Engineer: The binder covers a surface of an archaeal DUF424 family protein made mostly of strands, with a little helix and loop alongside.

The target sequence is: MVKKVYLKKYESGGEILVAVCDENLLGKRFTEGKLVLDVKKEFYGGTLVTIDEAIRELKKATIANIVGENIVREALKEGLIHEEAILWVSNIPHAQIVKIKYPFI

The starting nanobody is: QLQLVESGGGLVQAGGSMRLSCAASGSILNSWMGWHRQAPGKQRELVAAIGIALEIYDDSVKGRFTISRDNTKNTVYLQMNSLKVEDTAVYYCARSDTSYGRNSDYWGQGTQVTVSS

Predicted starting complex, target first:
Amino acid sequence: MVKKVYLKKYESGGEILVAVCDENLLGKRFTEGKLVLDVKKEFYGGTLVTIDEAIRELKKATIANIVGENIVREALKEGLIHEEAILWVSNIPHAQIVKIKYPFI
Amino acid sequence: QLQLVESGGGLVQAGGSMRLSCAASGSILNSWMGWHRQAPGKQRELVAAIGIALEIYDDSVKGRFTISRDNTKNTVYLQMNSLKVEDTAVYYCARSDTSYGRNSDYWGQGTQVTVSS
Repeated sequence: MVKKVYLKKYESGGEILVAVCDENLLGKRFTEGKLVLDVKKEFYGGTLVTIDEAIRELKKATIANIVGENIVREALKEGLIHEEAILWVSNIPHAQIVKIKYPFI
Repeated sequence: QLQLVESGGGLVQAGGSMRLSCAASGSILNSWMGWHRQAPGKQRELVAAIGIALEIYDDSVKGRFTISRDNTKNTVYLQMNSLKVEDTAVYYCARSDTSYGRNSDYWGQGTQVTVSS
């Protein structure tokens, strides 16, 4: 069974933010200590897509904001984030990465 | 030059509620936004901060205060419930690109909140 994620794109001032959350997390709120992770429908509630589709969009983004073990695991595998960028709230991983474009070979 | 303007402060009876607003002159989408407060004779302290999906609360307000944001209006809110006399302070809105609002680089002028017994 192919796992799905919600993807929503925001464009402002030359930035492209791609927000992605695992399908089962949309609209849920998690609390641990002083931290609250709130997976708001207004922010993450976009199009339901495959993880492969989401990874393609995340590669184009200047800012990636991702929530959930499935998308975070795939983003790690693809080298889009580093482990130290992951914040865990009640065993739910969250990462936000600002992408710096380099000319490369 | 980002400008932050707080509103919604005033006098309220203990046990009451109040909502503060912070209007930003530009996009706050990828910023950590926070509310700080300074009581008379005390240092300014972080009350709550909000990123995109993450919220952080000081222990003294958790369960009573809720921070929220409206990115289409570039506005941050602080809903304050079950207010206590010790919540009396000037409340400042701040922006930070880092540190969950701790190292703020833009500040509002503040709004007074006074809680009477």

How do they meet?

Analyst: All structures and binding outcomes here are computed, not measured. Numbering runs sequentially along each chain, with no antibody scheme. In the binder's CDR2, A53, E55 and Y57 form backbone-to-backbone hydrogen bonds with target D38, V36 and K34, respectively. Binder L54 rests against target L37, L87 and H94, while CDR1 reaches target Y10, F43 and I63.

Engineer: What does Y57R do in CDR2?

Analyst: It scores far below the start, which remains the running best. The tyrosine lies against target V36 and pairs with the K34 backbone. With arginine, the model cannot place the binder reliably, so a need for the aromatic ring is only an inference.

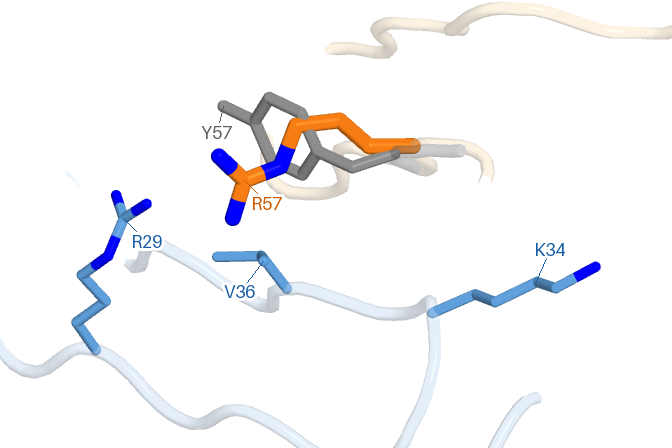
Y57R is shown with the old side chain gray, the new one orange, and target R29, K34 and V36 blue. In every panel, a dashed line is a polar contact in that particular model; only those that persist from model to model count as bonds in the text.

Engineer: And I56R, next door?

Analyst: This candidate is more likely to bind, by the model, and becomes the running best. Both side chains touch target L35, but binder framework residue D59 now forms a salt bridge with target K34. The benefit may therefore be indirect.

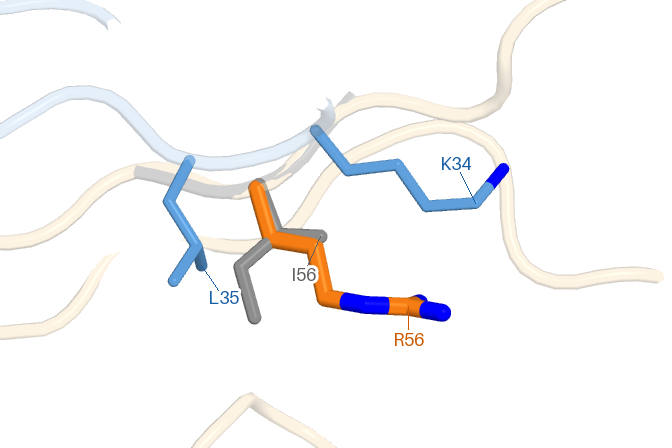
I56R is shown beside target K34 and L35.

Engineer: What about I52N, also in CDR2?

Analyst: It scores above the running best and is carried forward. Isoleucine contacts target F43 and N65, whereas asparagine keeps only F43. A polar amide may suit this partly polar patch better than a branched hydrocarbon.

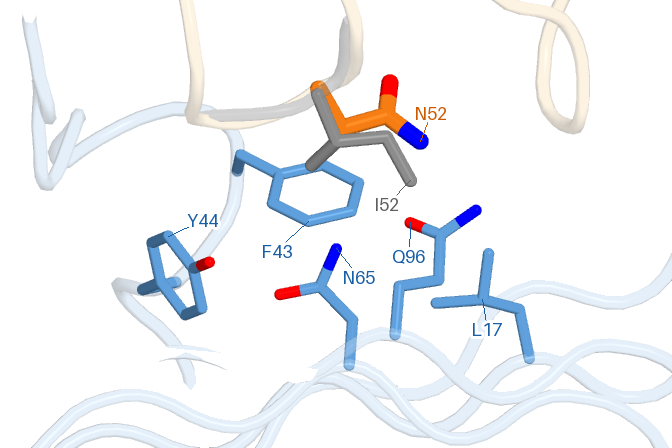
I52N is shown among target F43, Y44, N65 and Q96.

Engineer: How does S27N fare in CDR1?

Analyst: It is expected to be a weaker binder, so serine stays. Serine only grazes target S12, while asparagine hydrogen-bonds to it. That contact does not explain the drop, though in general a surface hydrogen bond may merely replace one with water.

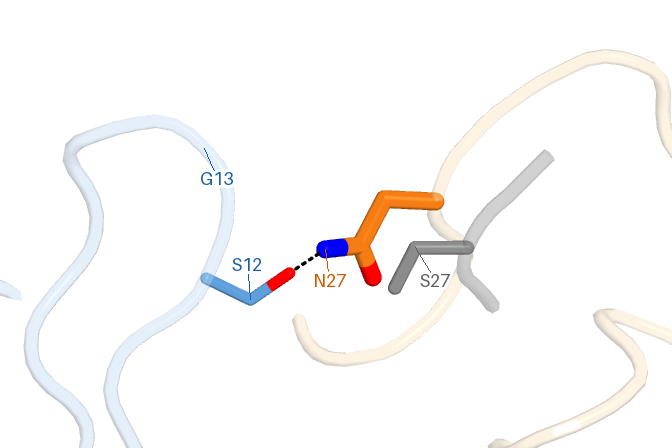
S27N is shown near target S12 and G13.

Engineer: Back in CDR2, what comes of L54H?

Analyst: By the model, it is far less likely to bind, and it is dropped. Leucine nestles against target L37, L87 and H94, but the histidine candidate has no dependable bound arrangement. A polar ring probably suits this largely hydrophobic spot poorly.

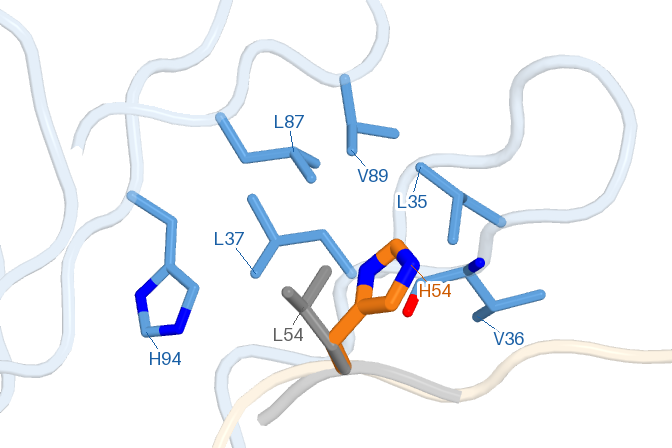
L54H is laid onto the earlier design's pose, near target L37, L87 and H94.

Engineer: And its neighbour, A53N?

Analyst: That scores far below the running best. Like alanine, asparagine pairs with the backbone of target D38 and touches Y44, and it adds hydrogen bonds to target Y44, N65 and H94. Fitting a larger, polar group beside the paired backbone may cost more than those bonds return.

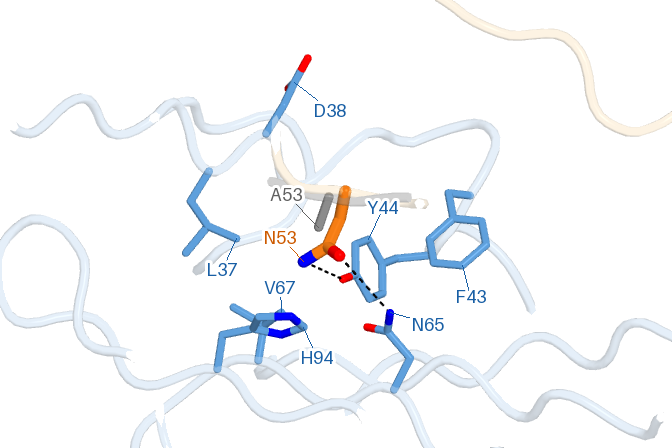
A53N is shown with target D38, Y44, N65 and H94.

Engineer: What happens with L29I in CDR1?

Analyst: A much weaker binder is expected, so leucine remains. In the running best it leans on target Y10, and isoleucine touches both Y10 and F43. Binder K62 also meets target K34, and binder R56 comes near that lysine's like charge. Repulsion or altered branching could contribute, but neither clearly explains so large a loss.

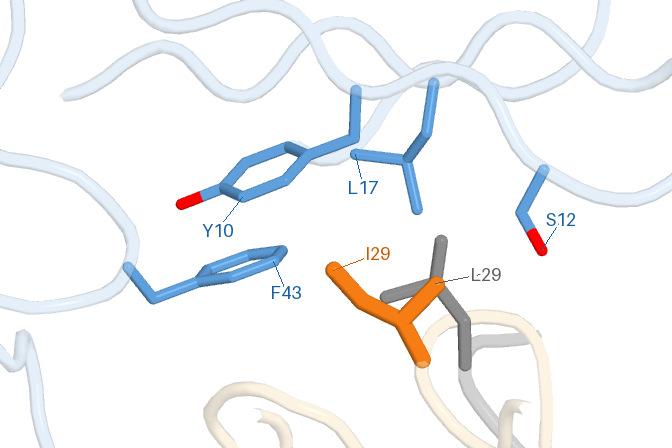
L29I is shown with target Y10, L17 and F43.

Engineer: How about A53V?

Analyst: This substitution also falls far below the running best. Valine keeps the backbone bond to target D38 and the Y44 contact, and additionally presses against target L37, D38 and H94. Since a polar and a nonpolar replacement both fare badly, size seems the likely limit.

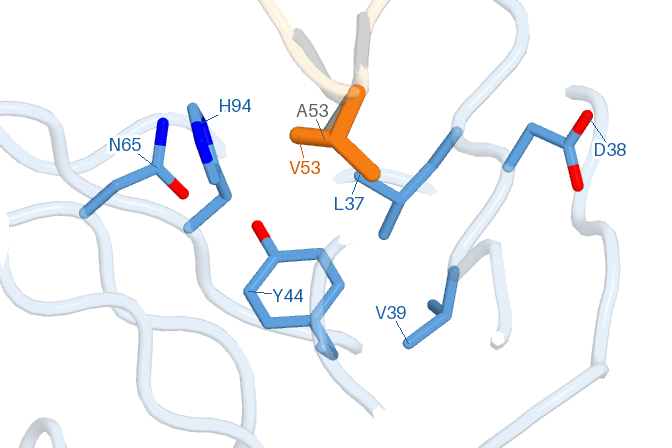
A53V is shown among target L37, D38, Y44 and H94.

Engineer: What does W32Y do in CDR1?

Analyst: It is expected to be a stronger binder and becomes the running best. Neither ring touches the target consistently. Elsewhere, binder L54 trades target L37 and H94 for L35, and binder Y100 leaves target L87. These shifts offer no clear reason for the gain.

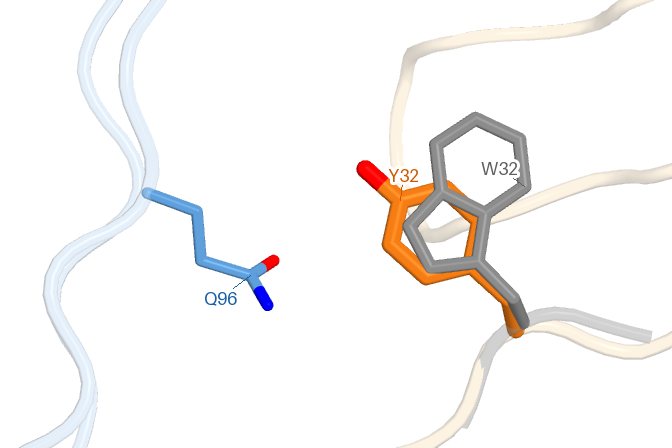
W32Y is shown with target Q96.

Engineer: And R56Q on that background?

Analyst: It scores below the running best. Glutamine still touches target L35, but the bridge from binder D59 to target K34 disappears. Binder N30 gains a hydrogen bond to target E15, and binder Y100 contacts target A85 and bonds to its backbone, apparently without making up the loss.

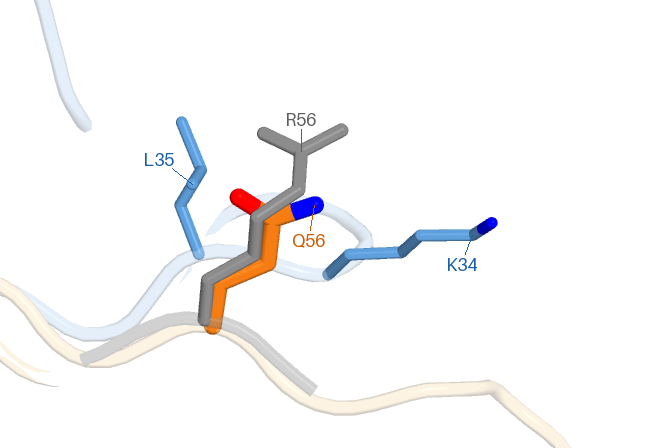
R56Q is shown beside target K34 and L35.

Engineer: What if the charge is reversed, with R56D?

Analyst: The model makes it less likely to bind, so arginine stays. Aspartate also keeps the contact with target L35 while binder D59 loses its bridge. Putting an acid near target K34 is evidently no substitute.

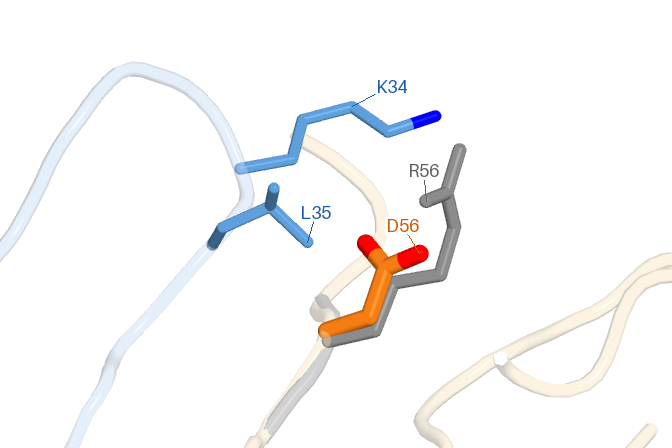
R56D is shown beside target K34 and L35.

Engineer: Moving to CDR3, what about S99I?

Analyst: This candidate scores above the running best and replaces it. Serine has no lasting contact, whereas isoleucine reaches target L35, plausibly covering more hydrophobic surface. Binder L54 also returns from target L35 to L37 and H94, and binder N30 hydrogen-bonds to target E15, so the gain may be spread across the interface.

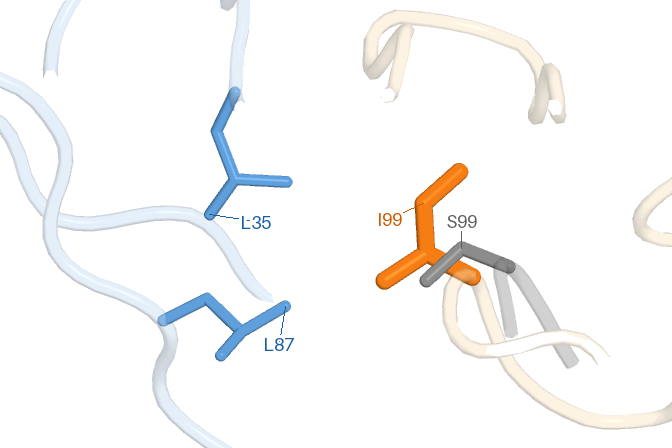
S99I is shown with target L35 and L87.

Engineer: With binder I99 in place, how does R56D fare?

Analyst: Now it is expected to be a far weaker binder. Aspartate touches target K34 and L35 as arginine does, but binder D59 loses its salt bridge and I99 loses its contact with target L35. That extra loss may explain the steeper penalty.

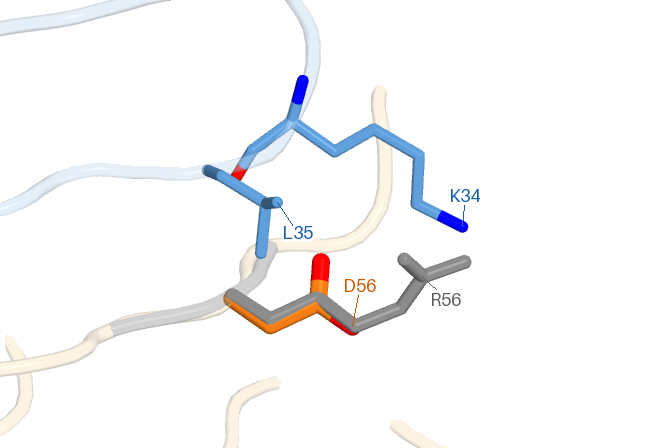
R56D is again shown with target K34 and L35.

Engineer: What about E55M in CDR2?

Analyst: It scores about level, and glutamate is retained. Methionine preserves the backbone bond and packing with target V36, and binder L54 picks up target L35. Gone are both the salt bridge to target R29 and the like charge near target D38, changes that may cancel.

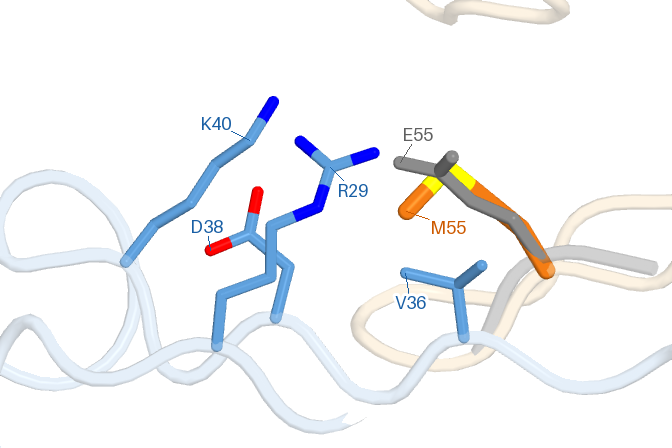
E55M is shown with target R29, V36 and D38.

Engineer: And N52Q?

Analyst: By the model, it is about as likely to bind, so the running best stands. Asparagine at this stage touches target F43 and hydrogen-bonds to Q96, while glutamine keeps only F43. Binder N30 gains a backbone hydrogen bond to target Q96, and binder R56 nears the like charge of target K34. Either amide seems acceptable.

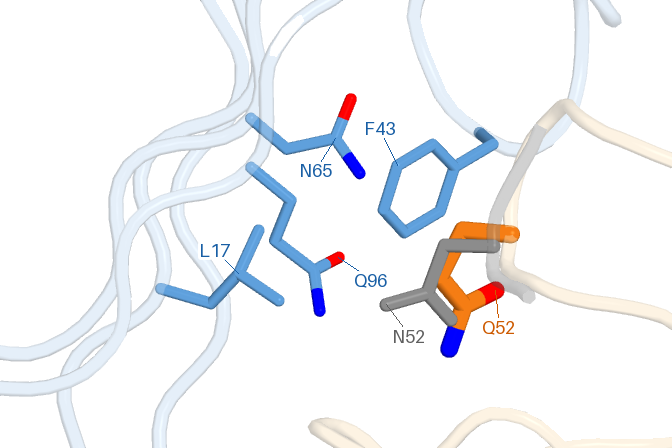
N52Q is shown among target F43, N65 and Q96.

Engineer: What does L54F do?

Analyst: It lands far below the running best. Phenylalanine retains leucine's contacts with target L37, L87 and H94 and adds V89, while binder N30 loses its bond to target E15. Taken with the histidine result, this suggests that shape matters here and a ring fits poorly, even a hydrophobic one.

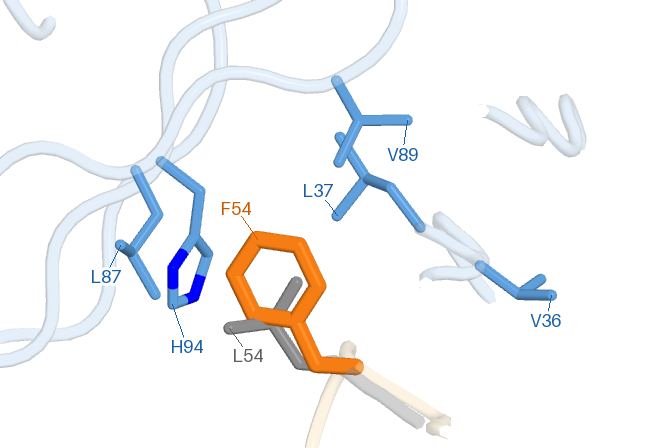
L54F is shown among target L37, L87, V89 and H94.

Engineer: How does N52V compare?

Analyst: A weaker binder is expected, and asparagine stays. Valine touches target Y44 and N65 as well as F43, but its side chain cannot hydrogen-bond to target Q96. Binder L29 gains target F43, and binder N30 loses its bond to target E15. As with isoleucine, a branched hydrocarbon against polar N65 of the target may be unfavourable.

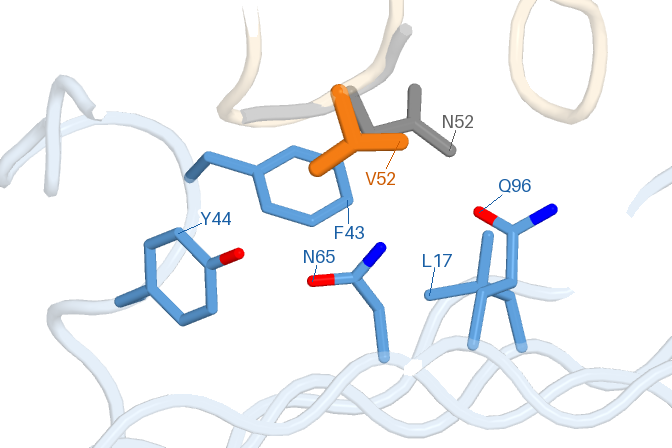
N52V is shown among target F43, Y44, N65 and Q96.

Engineer: And L29Y in CDR1?

Analyst: This one is less likely to bind, by the model, and is set aside. Leucine now rests on target Y10 and L17. Tyrosine keeps both and adds target S12, but the bond from binder N30 to target E15 goes. The bulkier ring may disturb how the loop sits.

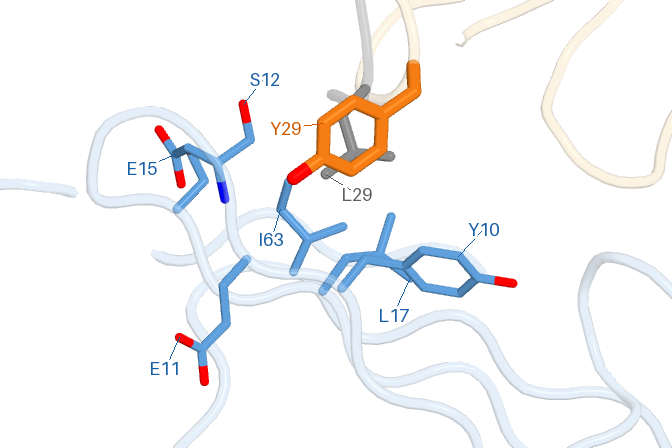
L29Y is shown with target Y10, S12, E15 and L17.

Engineer: What about R56W?

Analyst: It roughly ties with the running best, which keeps arginine. Tryptophan likewise lies against target K34 and L35, and the salt bridge from binder D59 survives. Positive charge thus seems unnecessary at binder position 56, where the better-scoring residues are those that coincide with that bridge.

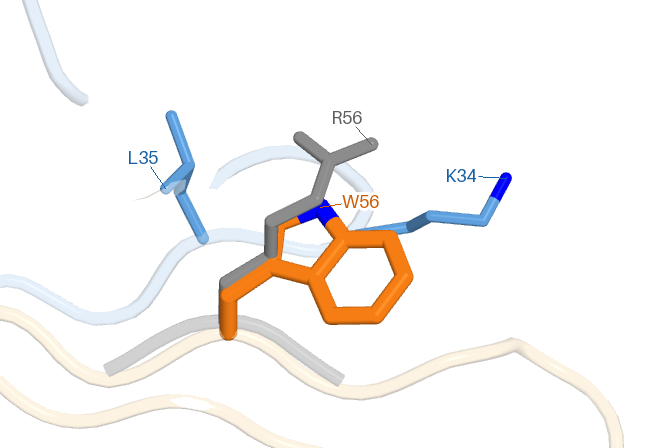
R56W is shown beside target K34 and L35.

Engineer: Which design is best overall?

Analyst: The one carrying W32Y/I52N/I56R/S99I, which scores far above the start and has a confidently predicted interface.

Its sequence is: QLQLVESGGGLVQAGGSMRLSCAASGSILNSYMGWHRQAPGKQRELVAAIGNALERYDDSVKGRFTISRDNTKNTVYLQMNSLKVEDTAVYYCARSDTIYGRNSDYWGQGTQVTVSS

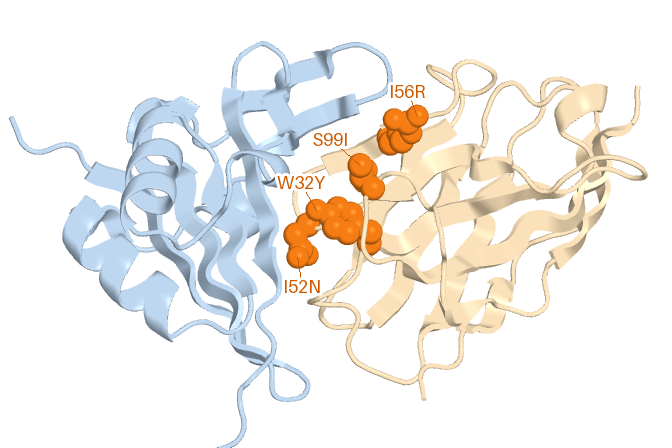
The whole final complex is shown with the target pale blue, the binder pale orange, and side chains that differ from the start as orange spheres.

Engineer: So what does this target want from a binder?

Analyst: The predictions favour a CDR2 whose backbone pairs with target K34, V36 and D38, with a small alanine at binder position 53, leucine at 54 and tyrosine at 57. They prefer an amide at 52 and accept glutamate or methionine at 55. At 56 they favour arginine or tryptophan, alongside the salt bridge from binder D59 to target K34. Around that core, they prefer binder serine at 27, leucine at 29, tyrosine at 32 and a hydrophobic isoleucine at 99 against target L35.

They disfavour larger residues at binder position 53, rings at 54, arginine at 57, branched hydrocarbons at 52, and isoleucine, glutamine or aspartate at 56. Asparagine at 27 and isoleucine or tyrosine at 29 also score lower despite touching the target more, so fit appears to matter more than added contact.